# Mutations in a minibinder designed against a bacterial lysozyme inhibitor

The target was the membrane-bound lysozyme inhibitor of c-type lysozyme from Alphaproteobacteria, possibly a single domain of it. Its binding site comprised an exposed sheet surface and the neighboring loops, with aromatic and basic side chains close together.

Target sequence: MRKAGILAIFGALMPLSAAGDVASASARAQQRDFDASMVVRCAQNPGETLVPCEASVARVPPTAAVVVRFPSGFARTLTFSAGDFLRGNATMSGVGRDTDWRLEGGTYHVRVDDQRFEIPEALVTGD

Starting minibinder, 75 residues: DIDLDNLYADDPKLNIAINFEAGEVKVFKIEDGKYTKIESKEDKIKFLKKKYKKALKENKKLAKFIEKILKELLQ

Here is the predicted structure of the unmutated complex.
């Protein structure tokens, strides 16, 4: 089957519901109402080696809110929708707005400011 | 502007970070980029009151968030 067979032909079906789904996924995450958890690799500070971190996910398709907890105990939320990384949670000071990402070999490589994360695609999607 | 998802805040200018999840308050001081958790409730409250006074002058949104966190801790 070629990509052309995806007739799903989306036109007007490309929904703008991401804001509502993000709010819902975030609310679940805030209540620790997670669908899954696993150990991932992350680094809280520049120059640090990636270390084990706990990641937990709340999914409200097409959105997933992944809460990653650093060894320090501090946590940051990474939001994904429809296979793309959308954003980290920003703060009242604007921290968390400088981001970059790529998906490579089934793993999201995400940077939020100087923090780095390796998040398995399967955690985001549920498979 | 303010991301209220999971009620998180971190502010390197005021050297404070806060997580509030499922009723649990975690407070961190930030020194040279390093986050250090403040464990005792009494120390959290003292630190938050100090930062609240500073935030009132510099970042009203953060001040309002710290006020909410203090109310949670003092109940």
């Amino acid at each position: 089957m070629r990509k052309a067979g995806i007739l799903a032909i989306f036109g007007a079906l490309m929904p703008l519901s991401a804001a509502g789904d993000v709010a819902s996924a975030s609310a679940r995450a805030q209540q620790r109402d997670f669908d899954a958890s696993m150990v991932v690799r992350c680094a809280q500070n520049p120059g640090e080696t990636l270390v084990p971190c706990e990641a937990s996910v709340a999914r409200v398709p097409p959105t997933a809110a992944v809460v990653v907890r650093f060894p320090s105990g501090f946590a940051r939320t990474l939001t994904f929708s429809a296979g793309d990384f959308l954003r980290g949670n920003a703060t009242m000071s604007g921290v968390g707005r400088d981001t970059d990402w790529r998906l490579e070999g089934g793993t999201y490589h995400v940077r939020v400011d100087d923090q780095r994360f390796e998040i398995p695609e399967a955690l985001v999607t549920g498979d | 502007d303010i991301d209220l998802d999971n009620l998180y805040a971190d502010d390197p200018k005021l050297n404070i970070a806060i997580n509030f999840e499922a009723g649990e308050v975690k407070v961190f001081k930030i020194e040279d980029g390093k986050y250090t958790k403040i464990e005792s409730k009494e120390d959290k409250i003292k630190f938050l009151k100090k930062k609240y006074k500073k935030a009132l002058k510099e970042n009203k949104k953060l001040a309002k968030f710290i006020e909410k966190i203090l109310k949670e801790l003092l109940q």

Every structure and every statement about binding here came from computation rather than experiment. Each step mutated the template, meaning the best design up to that point, and was compared with it. Target residues are labeled as such, and all others belong to the binder.

## The second helix and the binder's sheet

Step 1 made F65L in the second helix, where phenylalanine had rested against target M92. Computed binding went up, and the variant became the template. Leucine only grazed the methionine, but the binder shifted: N6 gained a hydrogen bond to target R32, A9 packed on target M92, and D10 traded a backbone hydrogen bond with target T91 for one with target M92. L7 left target Q30. The smaller side chain may have let the first strand settle more favorably.

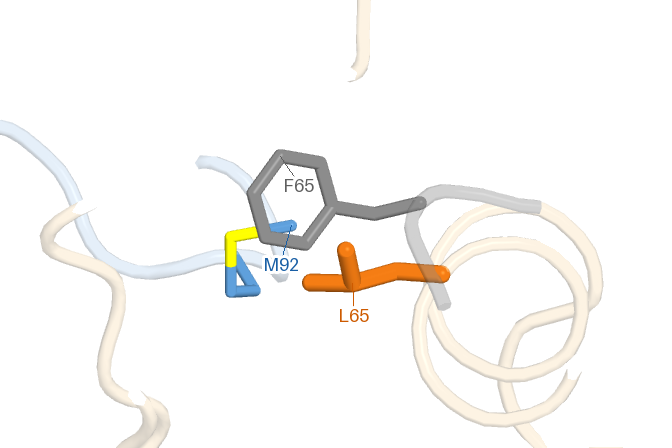
F65L beside target M92, with the old side chain gray, the new one orange and target residues blue, as in all close-ups. Only one of the repeated predictions is pictured each time, with dashes for its possible hydrogen bonds; the text follows the consensus of the predictions, so the two can differ.

Step 2 combined K26G in the third strand with D32T in a loop. K26 had lightly touched target S72, and D32 had brushed target P46 and D114. The pair came out far behind in the prediction and was discarded. No reliable binding pose emerged. Glycine tends to destabilize strands, but neither mutation was tested alone.

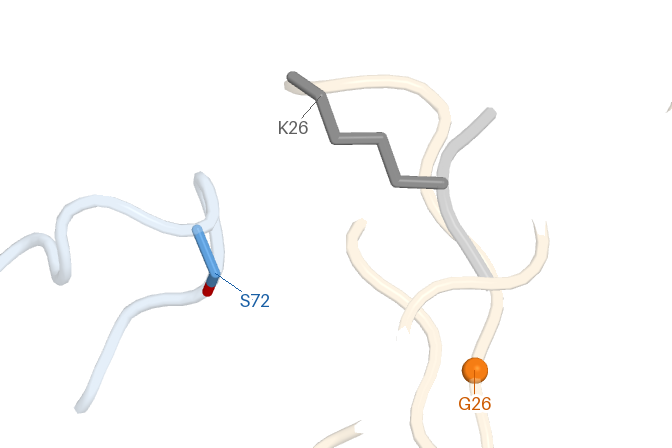
K26G near target S72, with the variant superimposed on the earlier pose.

In step 3, N19Q lengthened a second-strand residue that had hydrogen-bonded to the backbone of target G73. The modelled interaction got much weaker, so the template stayed. Glutamine bonded instead to the backbone of target A75 and packed on target F74 and A75. The binder moved, losing the bond from N6 to target R32 and the packing of Y8 on target A75 and D10 on target F74. The longer side chain probably fitted only at its neighbors' expense.

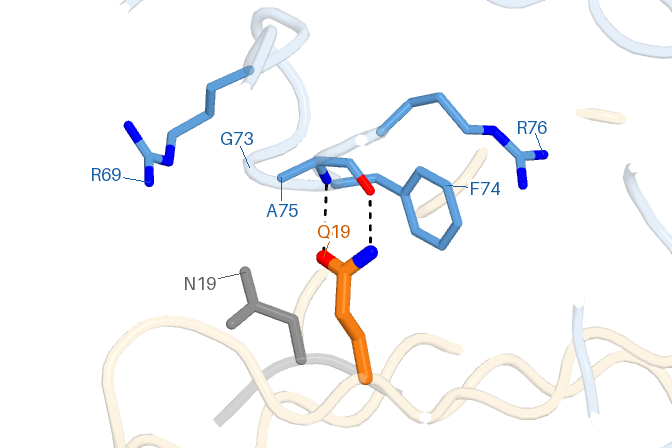
N19Q with target R69, G73, F74, A75 and R76.

Step 4 introduced D10V in the first strand. The aspartate had packed on target F74, formed salt bridges with target R76 and R97, and shared a backbone hydrogen bond with target M92. This variant was predicted to bind far worse and was dropped. It could not be placed with confidence, plausibly in part because valine offered no negative charge to the arginines.

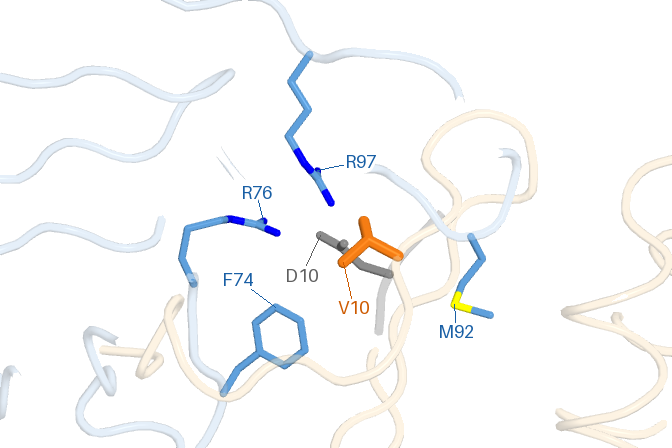
D10V superimposed on the earlier pose, with target F74, R76, M92 and R97.

Step 5 tried N19V, removing the amide that had bonded to the backbone of target G73. The design came out ahead in the prediction and replaced the template. Valine packed on target F74. Y8 gained a backbone hydrogen bond with target T91, and the backbone bond of D10 switched from target M92 to target R97. Short, nonpolar and well suited to strands, valine seemed to match the aromatic surface without needing the room that glutamine did.

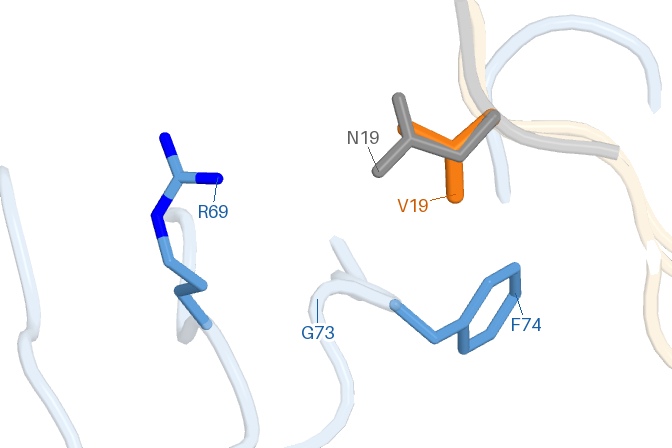
N19V with target R69, G73 and F74.

## The first strand and the rim of the site

Step 6 paired L7T in the first strand with P12L in the following loop. L7 had packed on target M92, and P12 on target R97. The modelled interaction got stronger, and both mutations were carried forward. T7 made only slight contact with target Q30, L12 lay against target D113, and Y8 lost its backbone bond with target T91. Threonine favors strands and replacing proline frees the backbone, so either might have helped, but their effects were not separated.

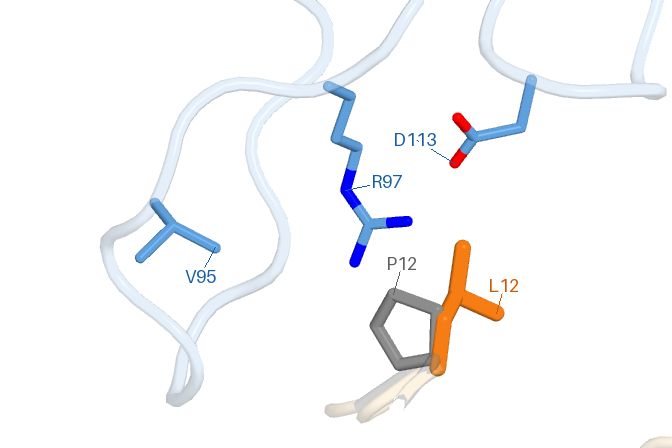
P12L with target V95, R97 and D113.

Step 7 made D5I at a loop position that had just reached target Q30. Computed binding went down sharply, and the mutation was not kept. The variant had no dependable pose. So marginal a contact did not explain the loss, although a hydrophobic side chain may have been ill suited to this loop.

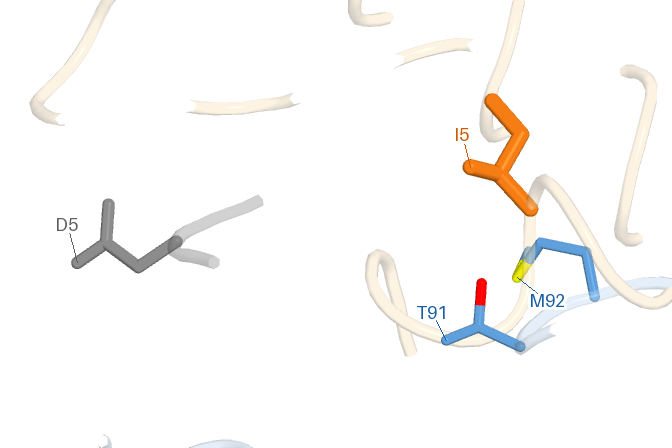
D5I superimposed on the earlier pose, with target T91 and M92.

In step 8, F28W enlarged a third-strand ring that had packed on target S72 and F74. Predicted binding was about level, and phenylalanine was retained. Tryptophan kept those contacts and added target G73, which K26 no longer packed on, while Y8 gained a hydrogen bond to target T77. The site apparently had room for the larger ring but gained little from it.

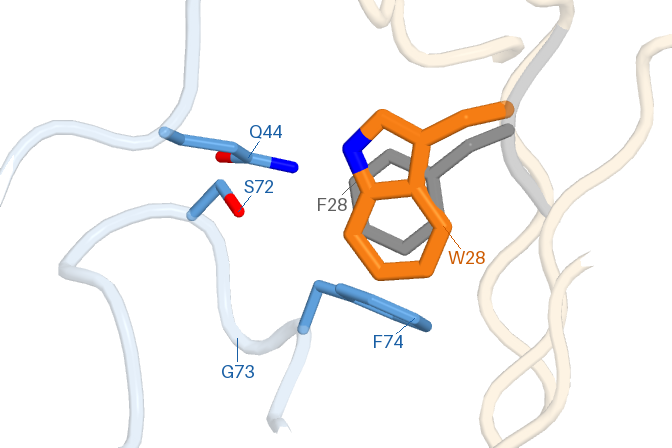
F28W with target Q44, S72, G73 and F74.

Step 9 tested D10Y, replacing the aspartate that had lain on target F74 and paired with target R76 and R97. The variant fell far behind in the prediction and was set aside. Its pose was uncertain. Although aromatic rings can stack against arginine, tyrosine was probably a poor substitute for a compact, charged group here.

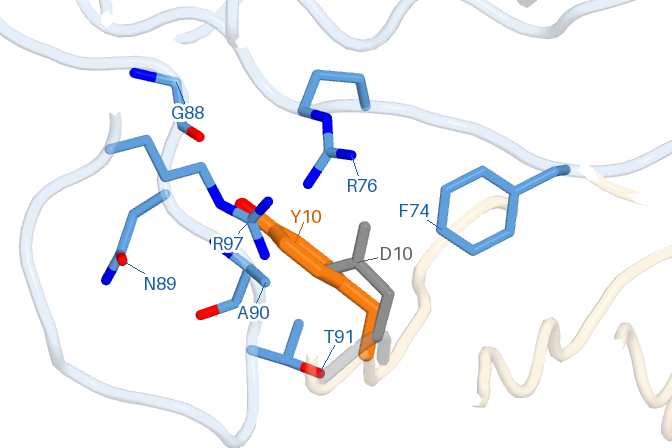
D10Y superimposed on the earlier pose, with target F74, R76, G88, N89, A90, T91 and R97.

Step 10 made N59D in a loop that had skimmed target M92 and S93. Computed binding hardly moved, and the template was unchanged. Aspartate formed a hydrogen bond to target S93, but such a bond at the rim may have been worth little more than the bonds to water it replaced.

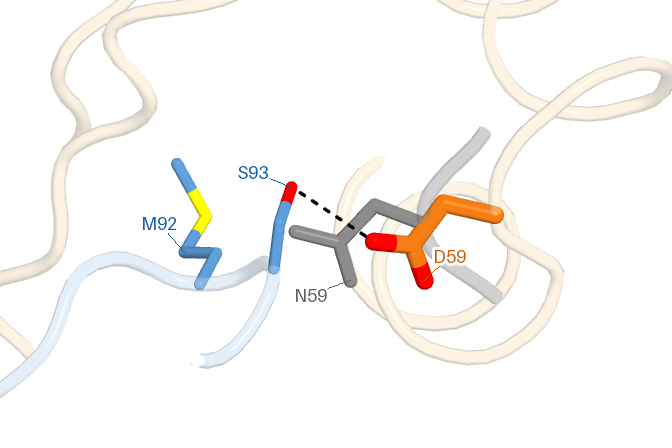
N59D with target M92 and S93.

Step 11 made the same exchange in the first strand, N6D. The asparagine had hydrogen-bonded to the backbone of target Q30 and packed on target R32. The modelled interaction became far weaker, and N6 stayed. No trustworthy pose was found, despite the nearby arginine. If the amide had been donating to a backbone carbonyl, aspartate could not have taken over that role.

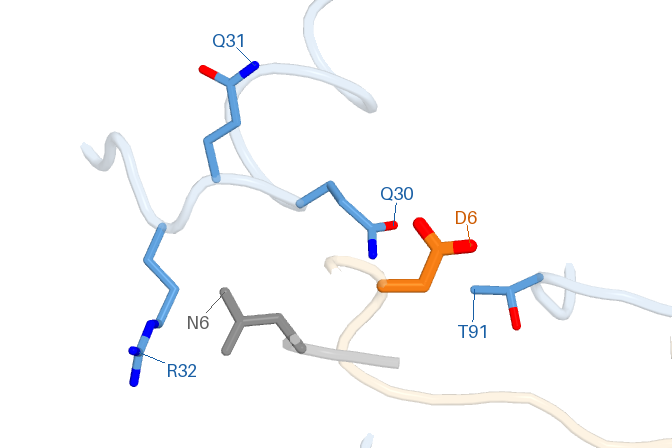
N6D superimposed on the earlier pose, with target Q30, Q31, R32 and T91.

## Around target F74, R76 and M92

Step 12 introduced Y35M in the fourth strand. Tyrosine had packed on target Q44 and F74 and hydrogen-bonded to target R76, with a backbone bond to target N45. The variant was predicted to bind much worse and was rejected. Methionine kept the backbone bond and the contact with target F74 but lost target Q44 and R76, and L65 came off target M92. Both the ring and its hydroxyl may have mattered.

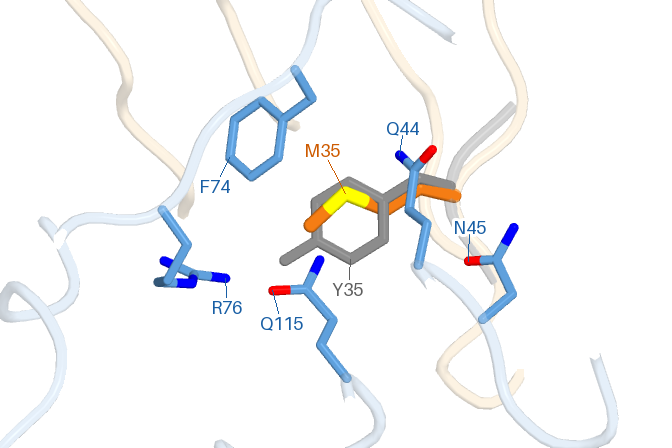
Y35M with target Q44, N45, F74, R76 and Q115.

Step 13 combined I18L in the second strand with L62F in the second helix, positions that had only brushed target F74 and M92, respectively. The prediction was essentially unchanged, and neither mutation was adopted. Both new residues stayed just as peripheral, which probably explained the lack of effect.

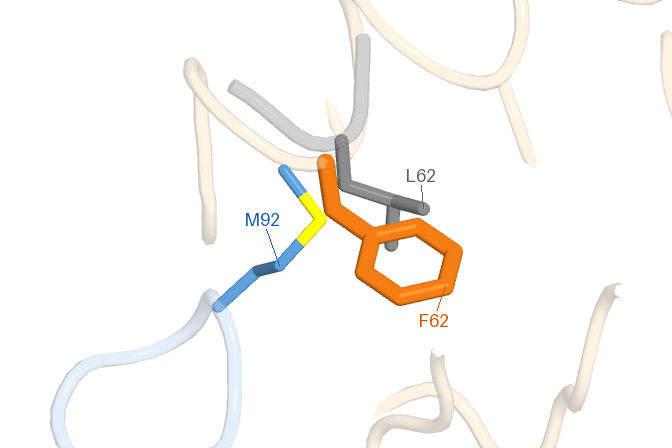
L62F near target M92.

In step 14, D10E added a methylene to the acid that had packed on target F74 and bridged target R76 and R97. Computed binding dropped steeply, so aspartate remained. Glutamate nevertheless kept all those contacts and added a backbone hydrogen bond with target M92, while K13 reached target V95. The contacts did not explain the result, which suggested that side-chain length or flexibility mattered as well as charge.

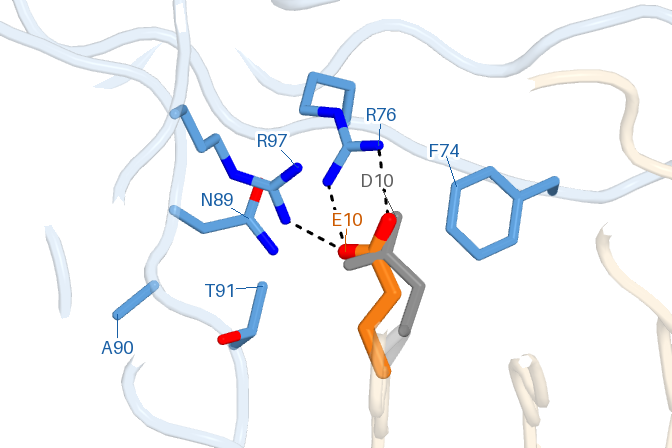
D10E with target F74, R76, N89, A90, T91 and R97.

Step 15 joined D10F with N59D. D10 had contacted target F74, R76 and R97, whereas N59 had lightly met target M92 and S93. The combination came out well behind in the prediction, by a wide margin, and was not retained. It had no convincing pose. Since N59D alone had been neutral on the same template, the bulky, uncharged phenylalanine was the likely cause.

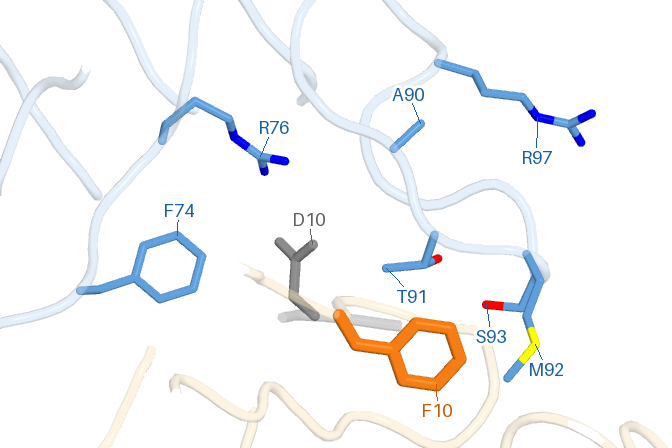
D10F superimposed on the earlier pose, with target F74, R76, A90, T91, M92, S93 and R97.

Step 16 placed tryptophan, through D10W, where aspartate had sat against target F74 and paired with target R76 and R97. Far worse binding was predicted, and the template stood. The binder again lacked a well-defined position, consistent with a site that needed a small acidic side chain.

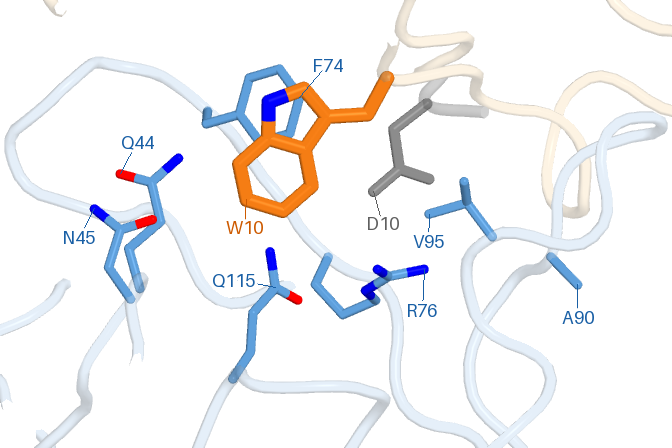
D10W superimposed on the earlier pose, with target Q44, N45, F74, R76, A90, V95 and Q115.

## The interface as a whole

The best design was the one from step 6, carrying L7T, P12L, N19V and F65L. It was predicted to bind far better than the starting design, and its interface was modelled with confidence.

Final sequence: DIDLDNTYADDLKLNIAIVFEAGEVKVFKIEDGKYTKIESKEDKIKFLKKKYKKALKENKKLAKLIEKILKELLQ

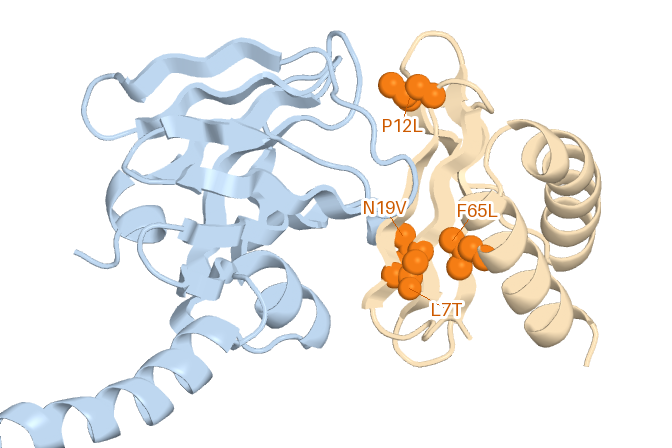
The final complex, with the target pale blue, the binder pale orange and side chains that differ from the start shown as orange spheres.

The predictions favored a binder that surrounded target F74 with A17, V19, F28 and Y35 and met the nearby arginines with polar groups. Position 10 needed aspartate, paired with target R76 and R97, and even glutamate did not substitute. Position 35 favored tyrosine, which combined packing with a hydrogen bond to target R76, and position 6 favored a neutral amide for the backbone of target Q30. Y8 and E21 engaged target R69, although neither was varied.

Compact, nonpolar valine did best at position 19, either aromatic tested served at 28, and leucine was preferred to phenylalanine at 65, beside target M92. T7 and L12 were supported only as a pair. The predictions argued against replacing D10, and against aspartate at 6, glutamine at 19, methionine at 35, isoleucine at 5 and K26G combined with D32T. Extra contacts at positions 28 and 59 brought no clear computed benefit.